Designing a minibinder against a BadM/Rrf2 family regulator

The target was a BadM/Rrf2 family transcriptional regulator from Bacteroidota.

Target sequence: MFSKSCQYAIRAVLYLAEHGKEGQCVGVKEITEALEVPGPFLAKLLQQLSRNQLIGSTKGPHGGFCMSPKHLEAPLIMVIECIDGPEVFTSCVLGLPACNAANPCYLHHQSLAYKQGMLKILKDKTIAEVARQVPELR

Starting binder sequence: SSERARLRRRQRELLAENEDLVDQGRDLDDRLEEDPENAPAIYREIRAVDNRFDELMDEYLRIEEILQ

A model of the two together, with the target as the first chain:
């Protein structure tokens, strides 16, 4: 359902929620090592997240990425929409260009109902709440 | 073998191109600050960079699956 880029972005944000609080910004190298993601890919994802104000950043040789209390209280779904776009919850699971609510493929109605259920769950979860529930990231 | 070496070389090329995309994104962020009147066009360029990044990551990950 979610792209690999989105999965890495979620993992990076959750890592920062636990390790990058209150001006203790974390460098790309540390995040790369913790998540086992190629550094250039992670750097691009973090740049995109920072551009959309989902995480904070600091410049310079000791710069890095971090999360304020405001960032931590944001719904997790905002990260998903930032990386995969809001259409991820409404698009055809088979990627058929003609498939939509007016012209549904075989799986459209069932998969859309499933996606909308997931959307409701994710709208109610903050980044901070999810980070507390994933001990593997701590 | 020579196929594994070729695939690893392709992966290094994908990472290098992605480093260029990171630089382009940084330059586009600077342009947004300097020329906010042109923001819609700049955001279109950002989207193009992000789309290319997705292609590079997809190919990189497909190669990882082959090499495992």
């Amino acid at each position: 359902m979610f792209s690999k880029s989105c999965q890495y972005a979620i993992r990076a944000v959750l890592y920062l929620a636990e390790h990058g609080k209150e001006g203790q910004c974390v460098g790309v190298k540390e995040i790369t090592e913790a998540l086992e993601v190629p550094g250039p890919f992670l750097a691009k994802l973090l740049q995109q997240l920072s551009r959309n104000q989902l995480i904070g950043s600091t410049k310079g040789p000791h710069g890095g990425f971090c999360m304020s209390p405001k960032h931590l209280e944001a719904p997790l779904i905002m990260v998903i929409e930032c990386i995969d776009g809001p259409e991820v919850f409404t698009s055809c699971v088979l990627g058929l260009p003609a498939c939509n609510a007016a012209n549904p493929c075989y799986l459209h109605h069932q998969s859309l109902a499933y996606k909308q259920g997931m959307l409701k769950i994710l709208k109610d979860k903050t980044i901070a709440e999810v980070a507390r529930q994933v001990p593997e990231l701590r | 073998s020579s196929e594994r070496a070729r695939l690893r070389r392709r992966q290094r090329e994908l990472l290098a191109e992605n480093e260029d995309l990171v630089d382009q994104g940084r330059d586009l962020d600077d342009r947004l600050e300097e020329d906010p009147e042109n923001a819609p066009a700049i955001y279109r360029e950002i989207r193009a960079v992000d789309n290319r990044f997705d292609e590079l990551m997809d190919e990189y990950l497909r190669i990882e699956e082959i090499l495992q």

Every structure described here, and every gain, loss or tie, was computed rather than measured.

Step 1. The binder received two mutations, V to W at position 49 and Y to F at position 60. V49 had grazed the target's K44, while Y60 had rested against the target's P38 and F41. The calculation strongly disfavored the pair, so the starting sequence remained the working design. No reliable placement on the target emerged. The bulk of tryptophan, the loss of the tyrosine hydroxyl, or both may have been responsible.

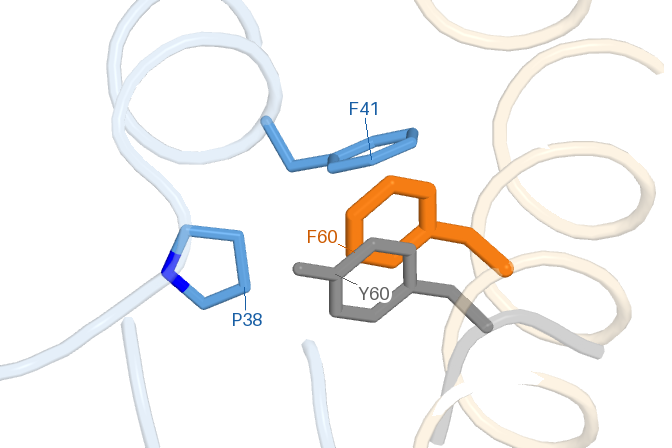
Y to F at position 60 beside target P38 and F41, with the old side chain in gray, the new one in orange and target residues in blue. Dashes in these pictures mark polar contacts in a single prediction; the text counts only contacts that most of the models share.

Step 2. The binder valine at the edge of the target's K44 was changed alone, V to I at position 49. This was predicted to improve binding and entered the working design. Isoleucine touched K44 just as lightly, so the contacts did not explain the gain. Its greater tendency to form helices may have helped.

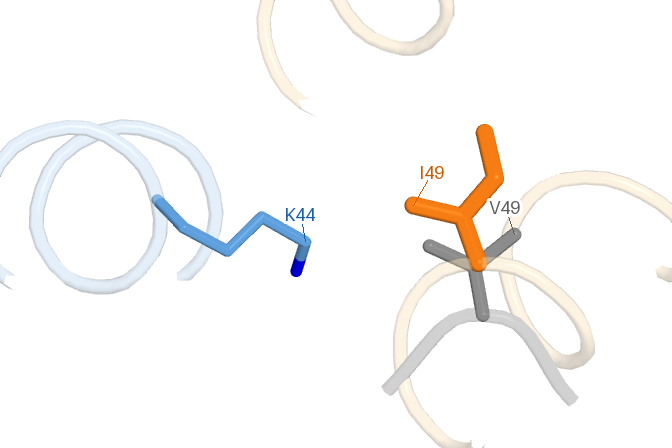
V to I at position 49, near target K44.

Step 3. Further along the binder's second helix came L to M at position 56, where leucine had brushed the target's F41. Predicted binding was essentially unchanged, and leucine stayed. Methionine made the same marginal contact, suggesting that either hydrophobic side chain could serve at this peripheral spot.

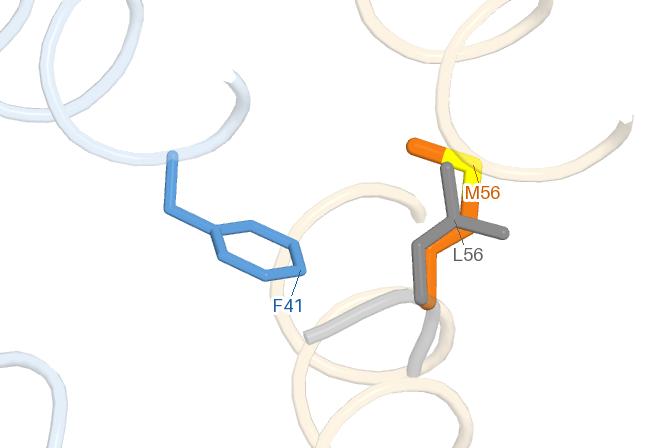
L to M at position 56, near target F41.

Step 4. The mutation I to E at position 46 replaced a side chain that lay against the target's R51. It was disfavored by the calculation and dropped. Glutamate kept that contact and added a salt bridge to R51. The new charge pair may not have repaid the cost of drawing a carboxylate out of water and giving up hydrophobic surface.

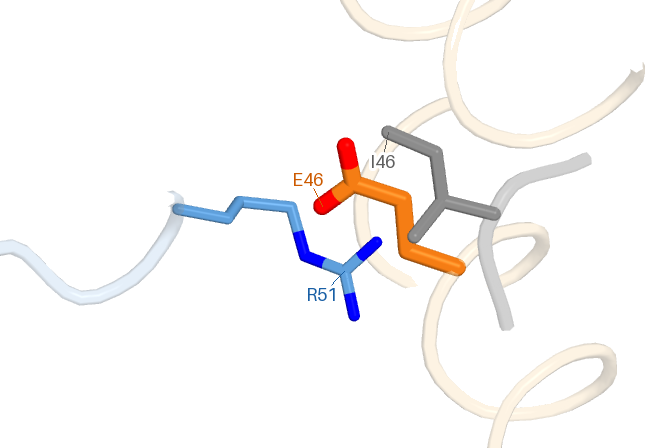
I to E at position 46, with target R51.

Step 5. On the binder's first helix, D to E at position 29 lengthened a residue that formed a salt bridge with the target's R51. The mutation was predicted to impair binding, so aspartate was retained. The bridge survived, and the binder's D50 even gained its own to R51. The contacts offered no clear cause, though a longer, more flexible side chain may cost more to hold in place.

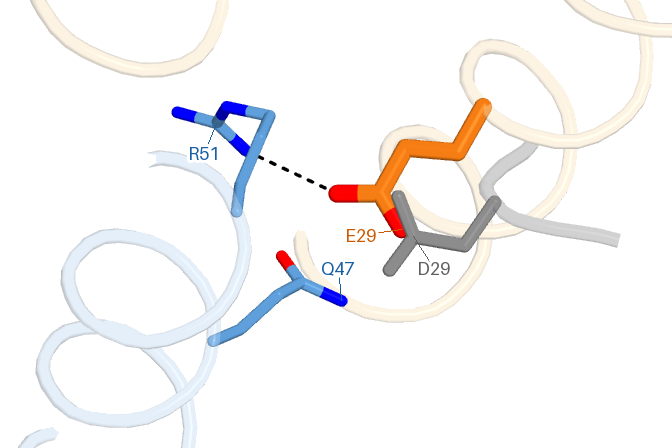
D to E at position 29, with target Q47 and R51.

Step 6. Next was N to R at position 18, where asparagine had sat against the target's P40 and F41. The calculation heavily disfavored it, and the working design stood. The binder could no longer be positioned with confidence. A long, charged arginine was probably hard to accommodate beside these nonpolar rings.

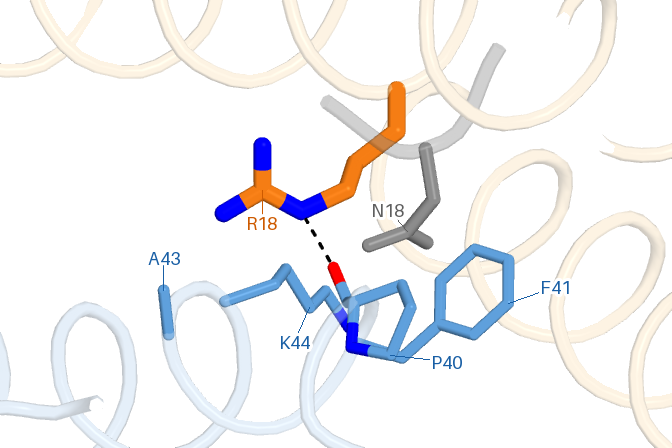
N to R at position 18, with target P40, F41, A43 and K44.

Step 7. This step combined N to A at position 18 with L to Y at position 61. The asparagine had contacted the target's P40 and F41, and the leucine its K4. Together they were predicted to improve binding greatly, and both were carried forward. A18 kept only the F41 contact, while Y61 reached the target's K4, Y8 and F41 and hydrogen-bonded to Y8. The binder's L15 also shifted from target P40 to P38. Tyrosine's ring and hydroxyl offered a plausible explanation, but neither mutation was tested alone, so the credit belonged to the pair.

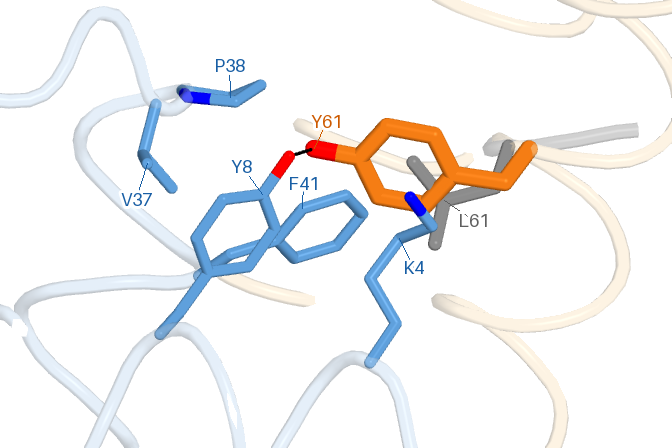
L to Y at position 61, with target K4, Y8, V37, P38 and F41.

Step 8. The mutation L to V at position 21 altered a binder residue with no consistent target contact. The calculation was indifferent, and the working design kept leucine. Valine met the target's K44, and the binder's L15 regained target P40, but these additions apparently counted for little overall.

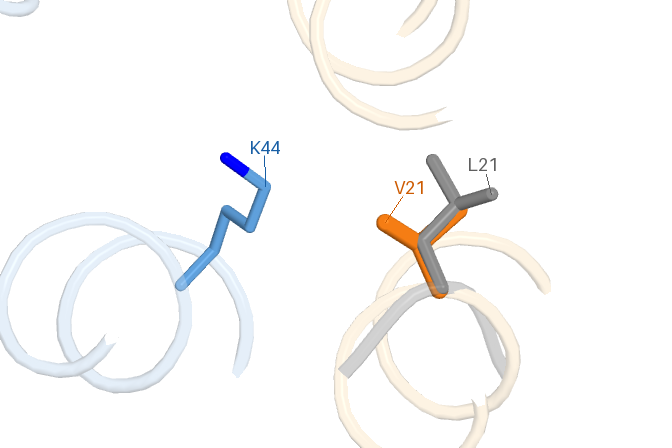
L to V at position 21, near target K44.

Step 9. Two mutations came together, D to T at position 50 and M to Y at position 57. D50 had formed a salt bridge with the target's K44, and M57 had nestled among its K4, S5, Y8 and F41. The combination was predicted to impair binding severely and was discarded. T50 only skimmed K44. Y57 kept F41 and hydrogen-bonded to the S5 backbone, but lost K4 and Y8. The missing charge pair could have hurt, as could a rigid ring in a space that suited flexible methionine.

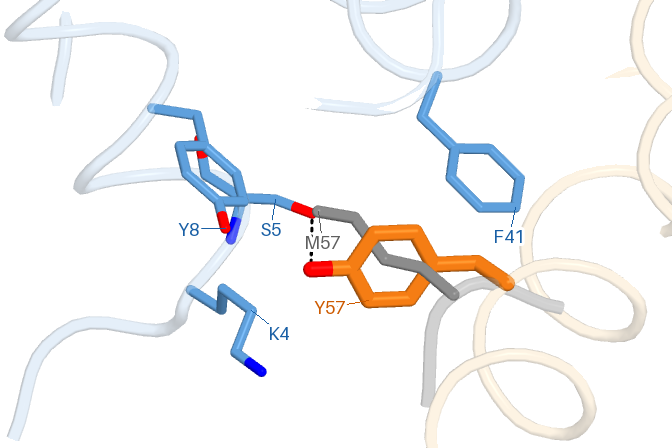
M to Y at position 57, with target K4, S5, Y8 and F41.

Step 10. Here F to W at position 53 was paired with Y to L at position 60. F53 had pressed against the target's F41, K44 and L45, and Y60 against its P38 and F41. Strongly disfavored by the calculation, the pair was not kept. W53 lost L45, and L60 retained only a faint touch on P38. The binder's L15 and A18 also lost target F41, and its M57 lost target S5. The fit around F41 seemed to have loosened, though either mutation could have caused that.

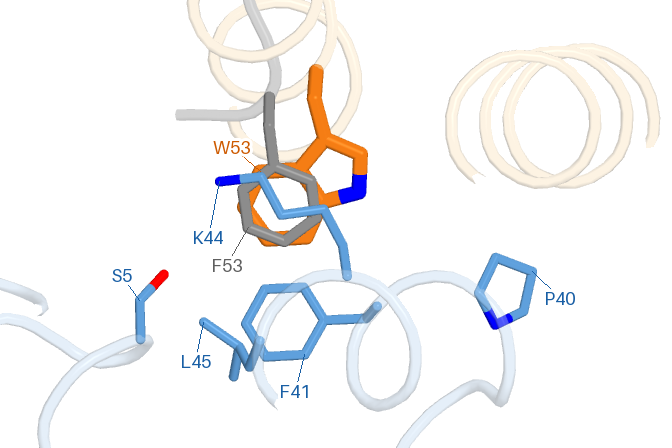
F to W at position 53, with target S5, P40, F41, K44 and L45.

Step 11. The binder methionine that contacted the target's K4, S5, Y8 and F41 was now changed by itself, M to N at position 57. This was predicted to impair binding, and methionine remained. Asparagine held only F41, and the binder's Y61 lost its own contact with that ring, while the first helix picked up contacts with target P40. A short, polar side chain probably could not fill the space methionine had occupied.

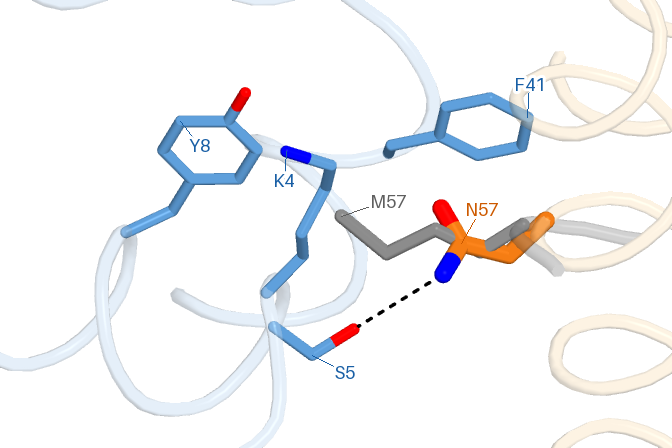
M to N at position 57, with target K4, S5, Y8 and F41.

Step 12. The mutation D to R at position 50 reversed the charge of the binder residue paired with the target's K44. It was disfavored by a wide margin in the calculation and set aside. There was no dependable model of the complex, but the likely cause was that attraction to the lysine had become repulsion, perhaps compounded by arginine's size.

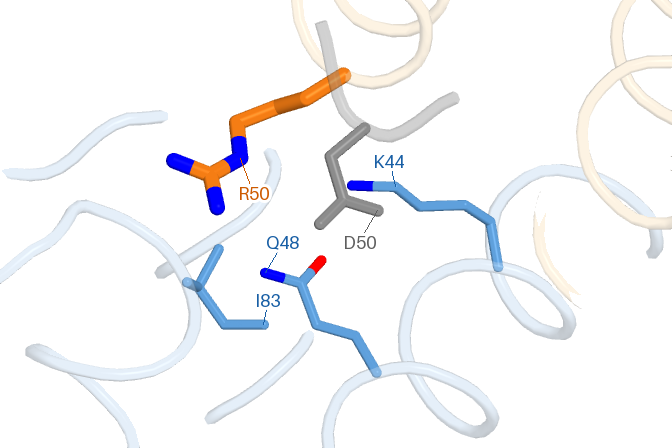
D to R at position 50, with target K44, Q48 and I83.

Step 13. The binder tyrosine lying against the target's P38 and F41 was mutated alone, Y to V at position 60. The change was predicted to impair binding sharply, so tyrosine stayed. The calculation found no trustworthy bound arrangement. Valine was probably too short to cover the proline and phenylalanine, both good partners for an aromatic ring. The earlier losses with phenylalanine and leucine here also fitted a preference for tyrosine, although each had come with a second mutation.

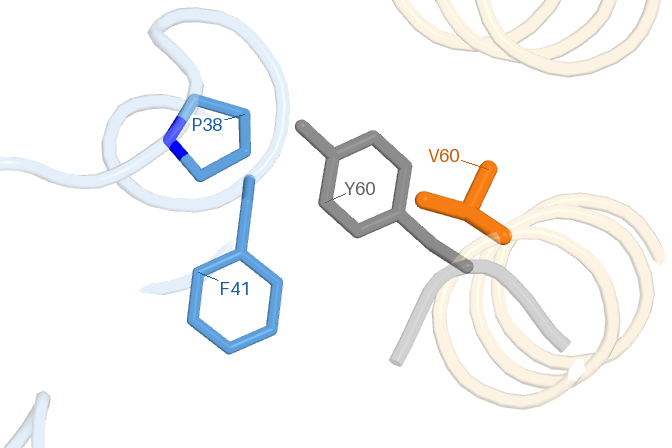
Y to V at position 60, with target P38 and F41.

Step 14. A methyl group was added by G to A at position 25, where the binder had lightly touched the target's Q47 and R51. The calculation disfavored it, and glycine was kept. Alanine made the same faint contacts, leaving the result unexplained. It usually suits a helix better than glycine does, so one possibility was that the helix passed too near the target to welcome a side chain.

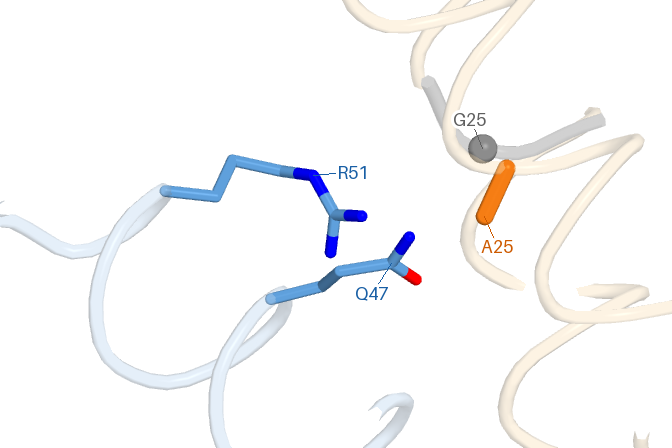
G to A at position 25, near target Q47 and R51.

Step 15. The mutation D to L at position 54 replaced an aspartate that just reached the target's S5. It was favored by the calculation and joined the working design. Leucine made glancing contacts with the target's S3, S5, I83 and D84. Nearby, the binder's D50 gained contact with target Q48, and its M57 with target L45. Removing a negative charge near D84 and offering nonpolar surface to I83 may have let the helix settle more snugly.

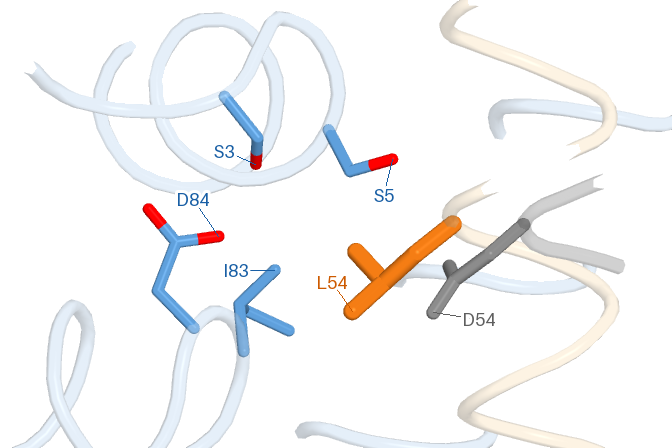
D to L at position 54, with target S3, S5, I83 and D84.

Step 16. This step joined I to V at position 49 with F to I at position 53. I49 had grazed the target's K44, while F53 had lain against its F41, K44 and L45. The pair was predicted to impair binding, and neither mutation was adopted. V49 had no lasting target contact, I53 kept only K44, and the binder's D50 lost its salt bridge to that lysine. Losing the aromatic ring probably mattered, but the step also undid the favored mutation from step 2, so the effects could not be separated.

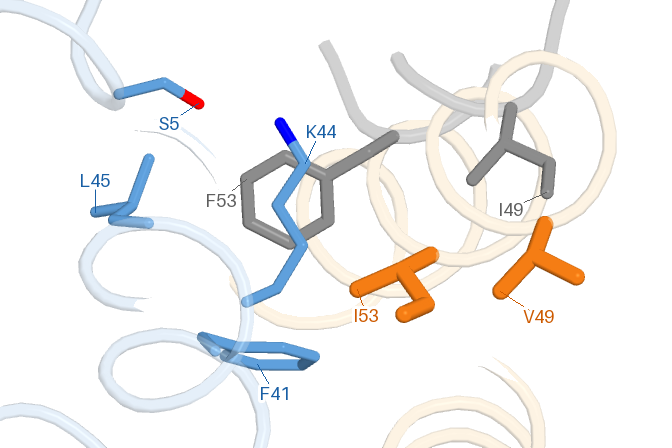
F to I at position 53 and I to V at position 49, with target S5, F41, K44 and L45.

The best design overall was the working design from step 15, which the calculation strongly favored over the start and modelled with a confident interface. It carried N to A at position 18, V to I at position 49, D to L at position 54 and L to Y at position 61.

Final binder sequence: SSERARLRRRQRELLAEAEDLVDQGRDLDDRLEEDPENAPAIYREIRAIDNRFLELMDEYYRIEEILQ

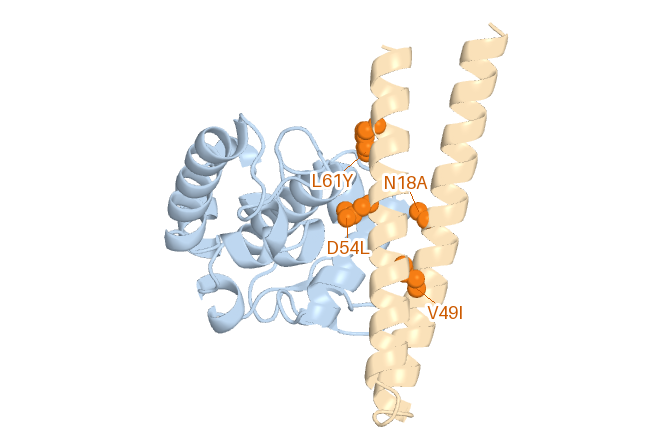
The whole final complex, with the target in pale blue, the binder in pale orange and the side chains that differ from the start as orange spheres.

The predictions favored a binder that surrounded the target's F41 with nonpolar and aromatic side chains. On the binder's second helix, that meant phenylalanine at 53, flexible methionine at 57 and tyrosine at 60. Tyrosine at 61, reaching the target's Y8, was favored together with a small alanine at 18. On the first helix, L15, E19 and V22 covered the target's surface from P38 to Q47, though they were never varied.

Beside this patch, the calculation preferred aspartates at binder positions 50 and 29, facing the target's K44 and R51 respectively. It also favored isoleucine at 46 and 49, leucine at 54 and glycine at 25, while positions 21 and 56 each tolerated a conservative swap. By these predictions, the choices to avoid were arginine at 18 or 50, glutamate at 29 or 46, alanine at 25, and short replacements at 57 or 60. Larger rings at 49, 53 and 57 were tried only alongside other mutations, and all of those designs were strongly disfavored.